# Fitting a minibinder to a hotdog fold thioesterase

A phenylalanine sits on a helix of our target, an Arthrobacter hotdog fold thioesterase, beside a patch of strands and loops. What should a 78-residue minibinder place against that surface?

Target: MTASEMRSKTLEYSPAERDVARIFSRTGLEHLQALAAGEVPGPPISSHVGLRIVSVSEGDVVMTAEPDESHYNPIGSVHGGFFATVLDSACGCAVHSTLPAGAGYTSLELKVSFLRPATADTGTVTAHGWVTKAGRNAAFVEADLRDAAGRVLATASSTCLVVGPEPSGR

Starting binder: GEYRRFALRFYLNYMIYFAKYLEKKEGNEELKELVEELEELKDSEFDEEFLKKVEDALKKAGNEELMRYFERFKDMAR

This is the structural model for those sequences.
Amino acid sequence: MTASEMRSKTLEYSPAERDVARIFSRTGLEHLQALAAGEVPGPPISSHVGLRIVSVSEGDVVMTAEPDESHYNPIGSVHGGFFATVLDSACGCAVHSTLPAGAGYTSLELKVSFLRPATADTGTVTAHGWVTKAGRNAAFVEADLRDAAGRVLATASSTCLVVGPEPSGR
Amino acid sequence: GEYRRFALRFYLNYMIYFAKYLEKKEGNEELKELVEELEELKDSEFDEEFLKKVEDALKKAGNEELMRYFERFKDMAR
Repeated sequence: MTASEMRSKTLEYSPAERDVARIFSRTGLEHLQALAAGEVPGPPISSHVGLRIVSVSEGDVVMTAEPDESHYNPIGSVHGGFFATVLDSACGCAVHSTLPAGAGYTSLELKVSFLRPATADTGTVTAHGWVTKAGRNAAFVEADLRDAAGRVLATASSTCLVVGPEPSGR
Repeated sequence: GEYRRFALRFYLNYMIYFAKYLEKKEGNEELKELVEELEELKDSEFDEEFLKKVEDALKKAGNEELMRYFERFKDMAR
């Protein structure tokens, strides 16, 4: 009876990237396009939420994620943290897609508004992230998360710190 | 506040990554020594003693791009 009362999920993930030369040899867009094409592994977090890049252009990214029962809160709907994880990734990738080789970023703020619940029956969810302002040291970005019918499940805004080896004008 | 401390830590770590990239690409001993010294200092408090130590190490290495990173770091730190 104990085994029938517990659920399990097996994940495989690639270790985080450690090749410093790659960080400085590719633009953010080139890197994200390689990810979308399956030429490089995604970050470890991608395996936890089923995160995939569908399309990317400068300042604009579309991703999908796969909610399941292991993402539930105590009352049986997808935890807000799942939405936040996916939206944070969409925001960050949109910023990353604007960056030259050698530039980096990290999130400083993420605000999420939860508008509609989801369950495993919701199926694949789609996040769209877009940069609203690419400043010298900061980028401002927005995202939304939708179900297959196009209904908005959540929205986000984020501010990212941008760093690099050279001043603005890149 | 806490955003400023996080941003300064991130800047320092990114400057170290850039120093490591330059050391690998150029293969010179001054950059190798710089990387080692920065790694020793990376968990220090960001006070005037820290800033002076980092600045002195960067001057010994003589790399203009790293100095520009550090000047931006100092502007953020004040």

Every structure and outcome here is computed, and no affinity is measured. Each step mutates the working design, the best binder so far, and only improvements carry forward.

## Step 1

Problem: Binder Tyr69 rests on target Gly164 and Pro165. What happens to predicted binding with Y69S?

Solution: It gets weaker. The binder has no reliable placement, suggesting that the ring helps seat this version.

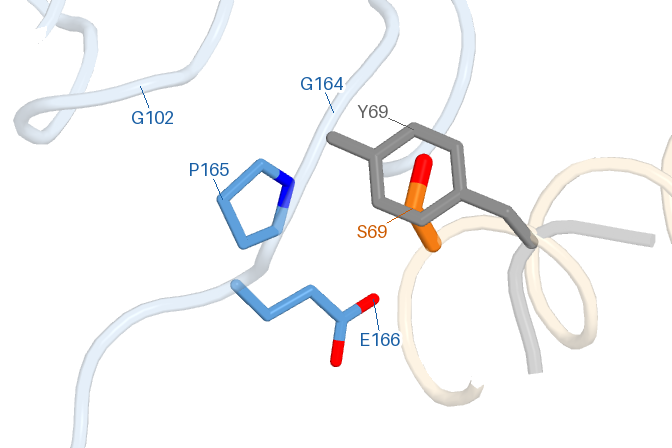
Y69S near target Gly164 and Pro165, with the old side chain gray, the new one orange and target residues blue. In every panel, a dashed line is a polar contact in that particular model; the text goes by what most predictions agree on, which may be fewer bonds.

## Step 2

Problem: Binder Tyr11 leans on target Val163. Is the binder predicted to bind better with Y11A?

Solution: Yes, better, so we keep it. Alanine only grazes Val163, but binder Tyr14 gains target Gly164, and binder Arg68 gains target Pro165 and Glu166. Removing bulk probably lets the partners settle together.

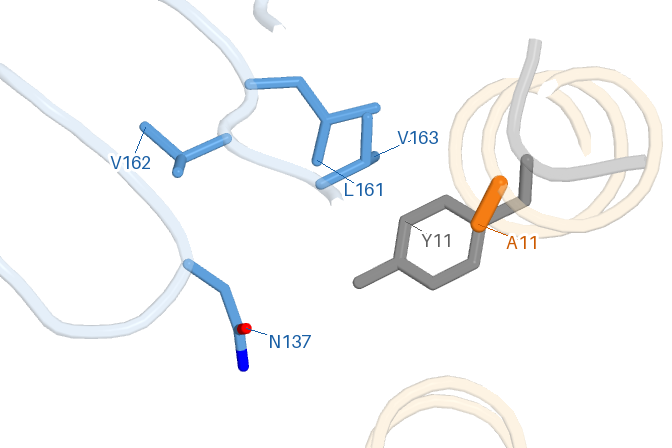
Y11A near target Leu161 and Val163.

## Step 3

Problem: Binder Tyr69 now also touches target Phe24 and hydrogen-bonds to the Gly102 backbone. Is Y69S worth pursuing here?

Solution: No, it is predicted to bind worse. Serine keeps target Gly164 and Pro165 but loses both newer contacts, and binder Arg68 releases the same loop. The ring apparently still provides support.

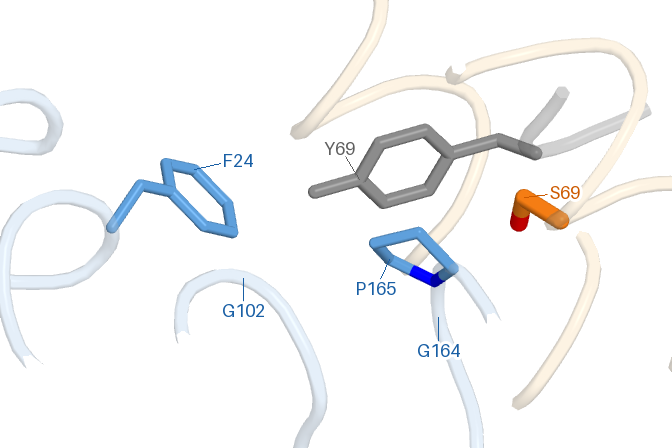
Y69S near target Phe24, Gly102 and Pro165.

## Step 4

Problem: Binder Tyr69 bridges target Phe24 and Pro165, Glu71 grazes target Glu166, and Arg72 hydrogen-bonds to target Arg136, Asn137 and Pro165. Which way does predicted binding move with Y69L+E71Y+R72Y?

Solution: Sharply downward. No dependable complex emerges. Losing arginine's bonds may contribute, but three mutations obscure the cause.

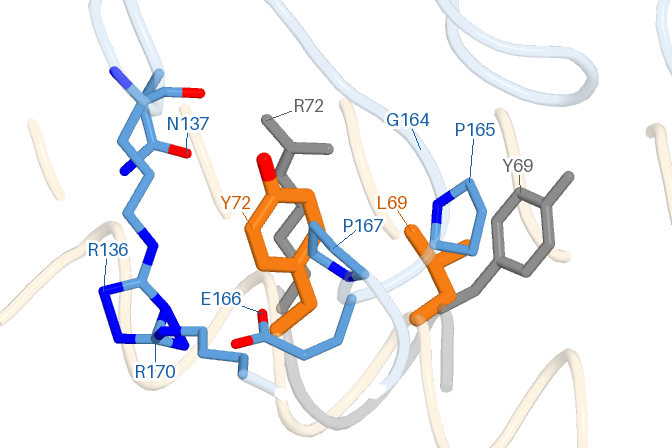
R72Y and Y69L overlaid on the earlier pose, near target Asn137 and Pro165.

## Step 5

Problem: Besides making those bonds, binder Arg72 lies against target Val163 and Gly164. What happens with R72L alone?

Solution: Predicted binding gets much weaker, and the placement is uncertain. Leucine is shorter and its side chain cannot hydrogen-bond, so this position probably needs arginine's reach and polar tip.

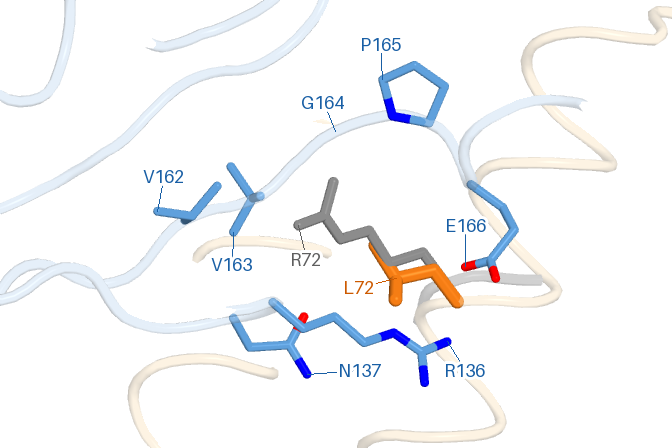
R72L overlaid on the earlier pose, near target Arg136, Asn137 and Pro165.

## Step 6

Problem: Binder Phe10 covers target Tyr105, Thr106, Leu161 and Val163, Ala11 grazes that valine, and Tyr69 meets target Phe24 and Pro165. Does F10L+A11L+Y69A improve predicted binding?

Solution: No, it is far worse, with no convincing fit. Both lost rings and renewed crowding at position 11 could contribute.

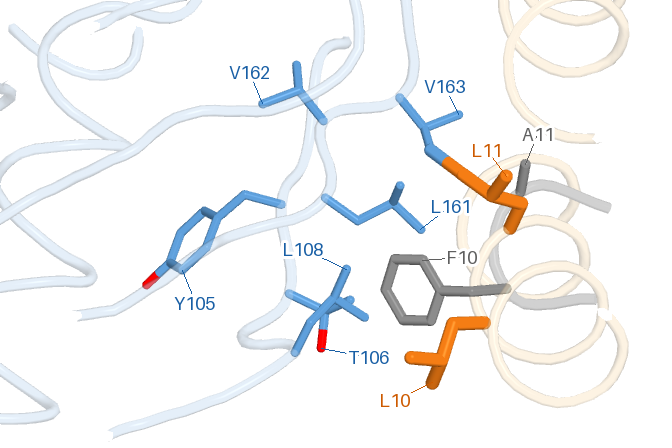
F10L and A11L near target Thr106, Leu161 and Val163.

## Step 7

Problem: Binder Tyr14 sits among target Phe24, Val163 and Gly164, hydrogen-bonding to the backbone from Gly102 to Gly104. Is Y14W worth pursuing?

Solution: Yes, it is predicted to bind better and joins the working design. Of those bonds, tryptophan keeps only the one to Gly102, but it reaches target Ile23, while binder Ala11 settles against Val163. Broader nonpolar packing seems to outweigh the lost bonds.

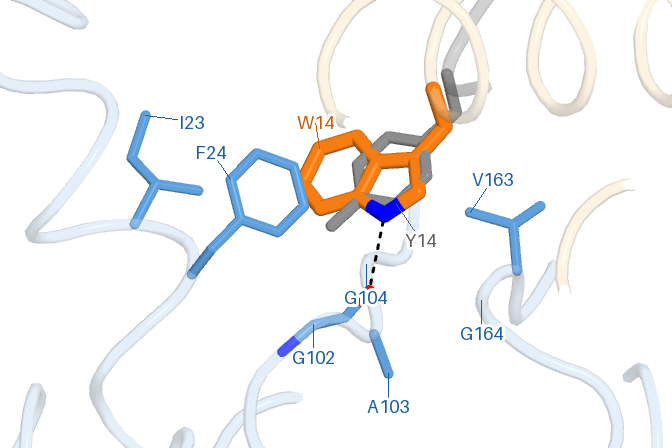
Y14W near target Ile23, Phe24 and Gly102.

## Step 8

Problem: Binder Tyr3 brushes target Leu108 and Glu109, Phe6 covers target Thr106 and Leu108, and Tyr69 meets target Gly102, Gly164 and Pro165. Which way does Y3M+F6Y+Y69S move predicted binding?

Solution: Neither way, so we leave it. Met3 packs more closely and binder Arg72 adds backbone bonds, while Tyr6 loses Thr106 and Ser69 only skims Gly164. Gains and losses may cancel.

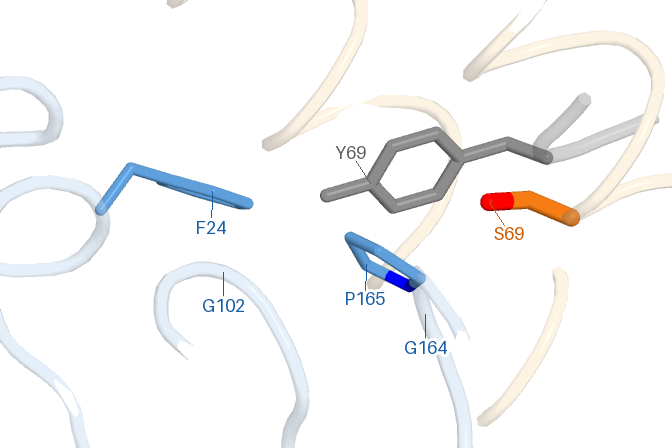
Y69S near target Gly102, Gly164 and Pro165.

## Step 9

Problem: Binder Arg68 holds target Pro165 and Glu166, Arg72 bonds to target Arg136 and Asn137, and Met76 touches that asparagine. What happens with R68W+R72T+M76S?

Solution: Predicted binding gets much weaker, with no trustworthy placement. Losing Arg72 could suffice, given step 5, though the other mutations may matter.

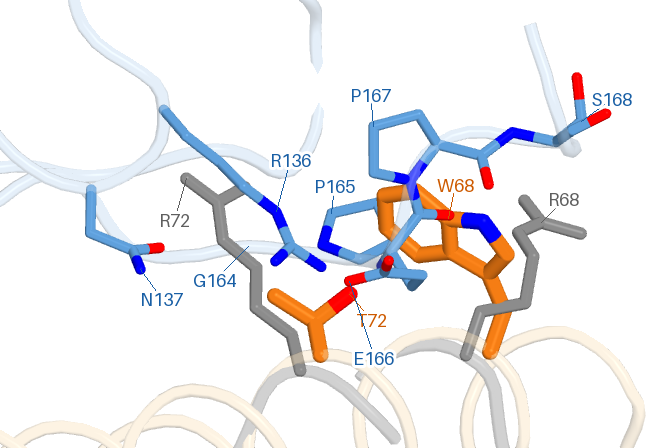
R72T and R68W overlaid on the earlier pose, near target Asn137 and Glu166.

## Step 10

Problem: Binder Tyr3 scarcely reaches target Leu108 and Glu109. Is predicted binding better with Y3M alone?

Solution: No, about the same, and Tyr3 stays. Methionine packs against both, and binder Lys24 forms a salt bridge with target Asp19, but packing lost elsewhere may offset these gains.

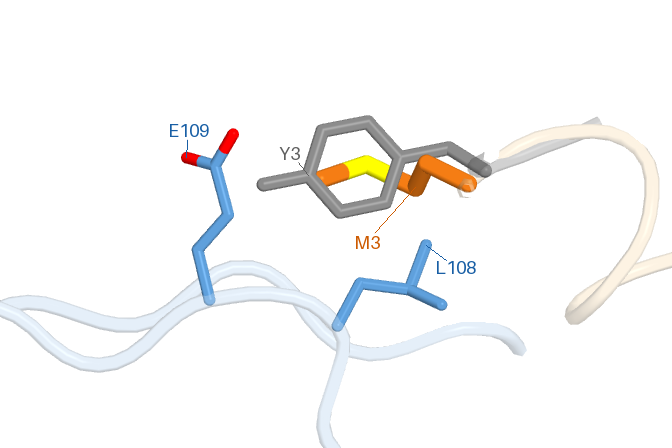
Y3M near target Leu108 and Glu109.

## Step 11

Problem: Binder Trp14 nestles against target Ile23, Phe24 and Val163, while Arg72 and Met76 meet target Asn137. Is W14L+R72Y+M76T worth pursuing?

Solution: No, it is predicted to bind far worse. The complex is poorly defined, plausibly because two binder helices lose anchors at once.

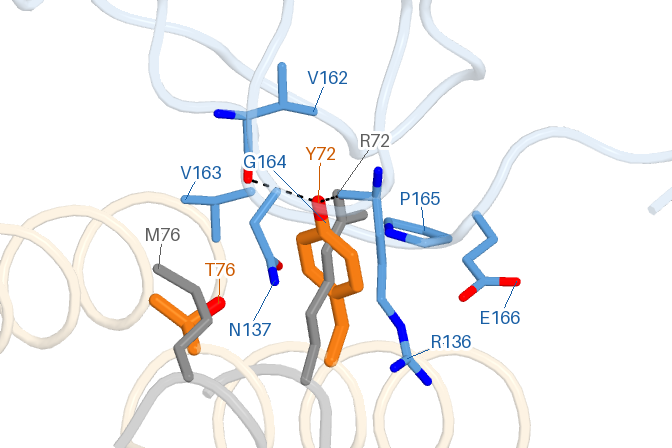
R72Y and M76T near target Arg136 and Asn137.

## Step 12

Problem: Binder Tyr3 brushes target Leu108, Tyr17 covers target Val20, Ile23 and Phe24, and Tyr69 bonds to target Gly102. Which way does Y3M+Y17S+Y69S move predicted binding?

Solution: Upward, and all three carry forward. Met3 packs closer, Ser17 retains Phe24, and Ser69 rests on target Gly164 and Pro165. Binder Phe18 gains target Gly102 and Pro165, perhaps compensating for Tyr69. No single mutation earns the credit, but the cost of Y69S appears to depend on its neighbours.

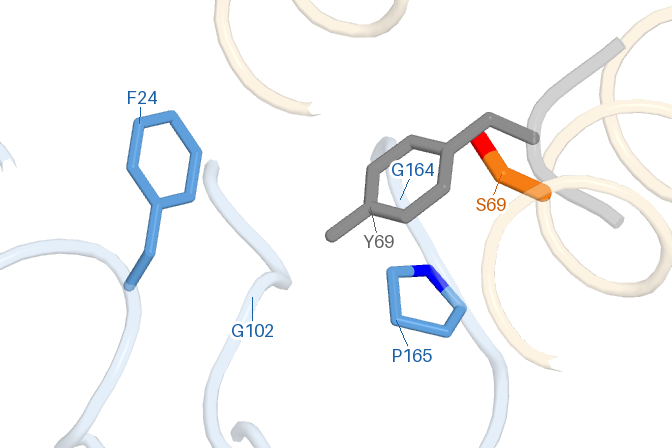
Y69S near target Phe24, Gly164 and Pro165.

## Step 13

Problem: Binder Phe6 and Phe10 cover the target strands around Thr106, while Asp75 forms a salt bridge with target Arg136 and bonds to Asn137. What happens with F6I+F10Q+D75E?

Solution: Predicted binding gets much weaker. Ile6 makes no lasting contact, Gln10 keeps only Thr106, and Glu75 touches Arg136 but loses both polar links. Uncovered strands and a misplaced charge probably share the blame.

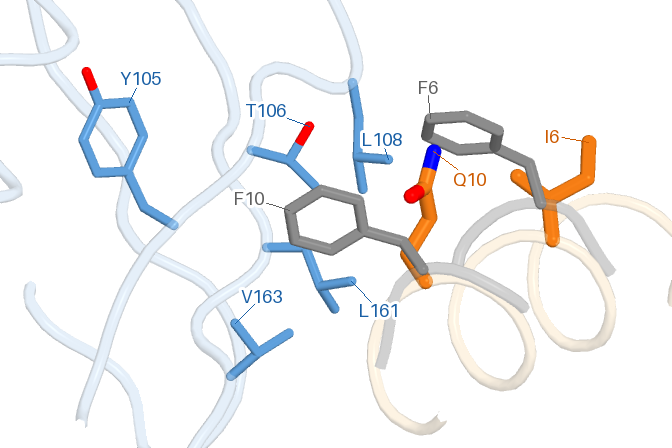
F10Q and F6I near target Thr106, Leu108 and Leu161.

## Step 14

Problem: Binder Ala11 touches target Val163, Ser17 touches target Phe24, and Trp14 spans both. Is predicted binding better with A11N+W14H+S17F?

Solution: No, worse. Asn11 and Phe17 keep those partners. His14 still bonds to target Gly102 but loses Ile23 and Gly104, so its smaller ring may underfill the site.

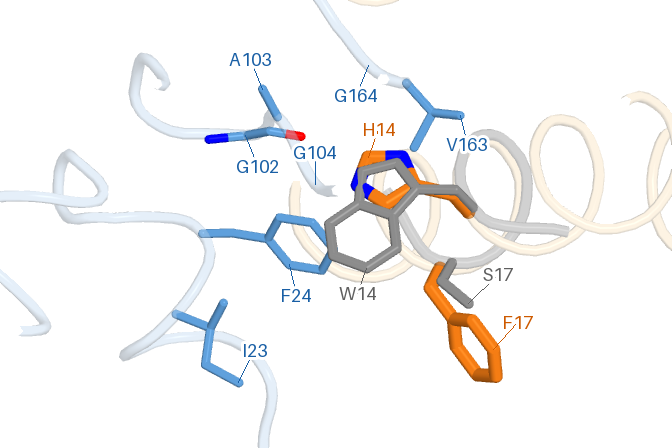
W14H and S17F near target Ile23, Phe24 and Gly104.

## Step 15

Problem: Binder Phe18 contacts target Phe24, Gly102 and Pro165, while Glu65 and Glu71 skim target Pro165 and Arg136, respectively. Is F18L+E65M+E71L worth pursuing?

Solution: Yes, it is predicted to bind better, and we keep all three. Leu18 retains Phe24 and Pro165, Met65 settles on Pro165, and Leu71 stays peripheral. Nonpolar surroundings probably suit the proline ring, though no mutation is tested alone.

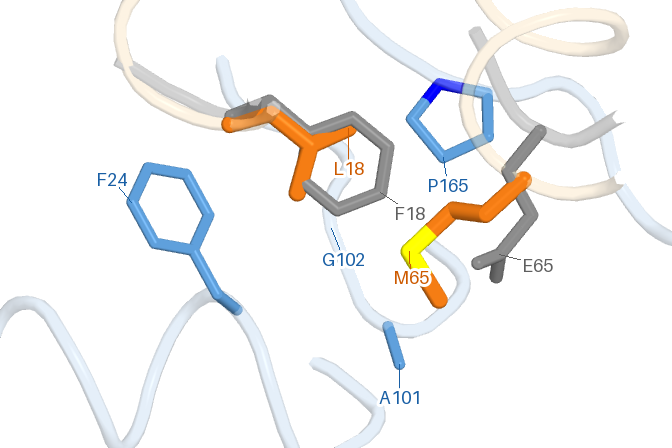
F18L and E65M near target Phe24 and Pro165.

## Step 16

Problem: Binder Ala7 touches target Leu161, while Trp14 and Leu18 share target Phe24. Which way does A7S+W14K+L18H move predicted binding?

Solution: Steeply downward, with no reliable placement. Burying polar or charged groups against this largely nonpolar surface is probably costly.

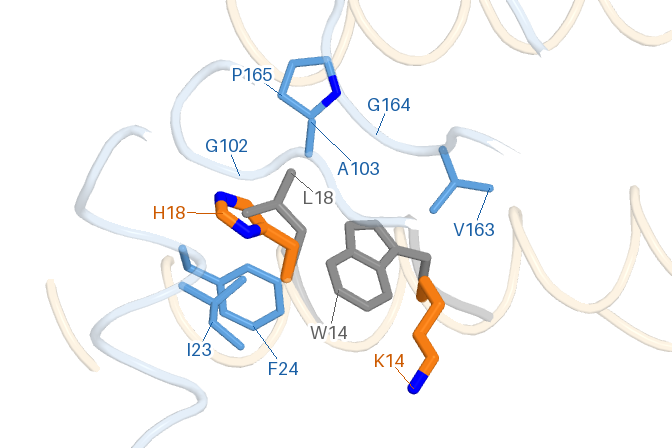
W14K and L18H overlaid on the earlier pose, near target Phe24 and Pro165.

## What this target wants

The best design comes from step 15, carries Y3M+Y11A+Y14W+Y17S+F18L+E65M+Y69S+E71L, and is predicted to bind far better than the start.

Final binder: GEMRRFALRFALNWMISLAKYLEKKEGNEELKELVEELEELKDSEFDEEFLKKVEDALKKAGNEMLMRSFLRFKDMAR

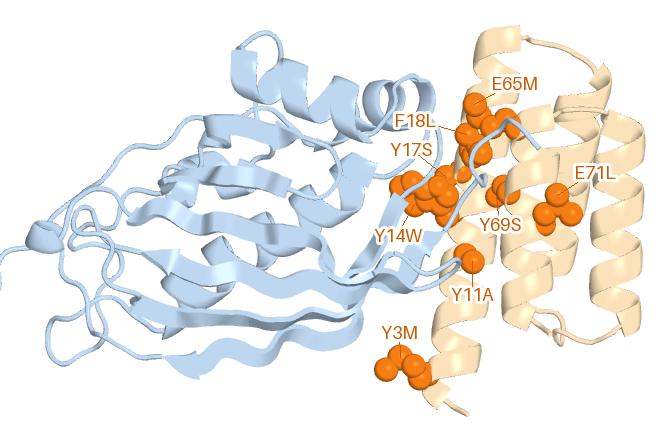
The final complex, with the target pale blue, the binder pale orange and mutated side chains as orange spheres.

On the binder's first helix, the predictions favor tryptophan at 14, against target Ile23 and Phe24, and a small alanine at 11, beside target Val163. Combined mutations also suggest keeping aromatic rings at 6 and 10 over the target strands.

On the fourth helix, they favor Arg72 for hydrogen bonds to the target's loop backbone. Less directly, they support Asp75 opposite target Arg136, and Met65 joining binder Leu18 around target Pro165.

They discourage replacing Arg72, putting smaller or charged residues at 14, and making the nonpolar face more polar at 7, 10 or 18. Serine at 69 is favored only in company with other mutations, so judge each side chain together with its neighbours.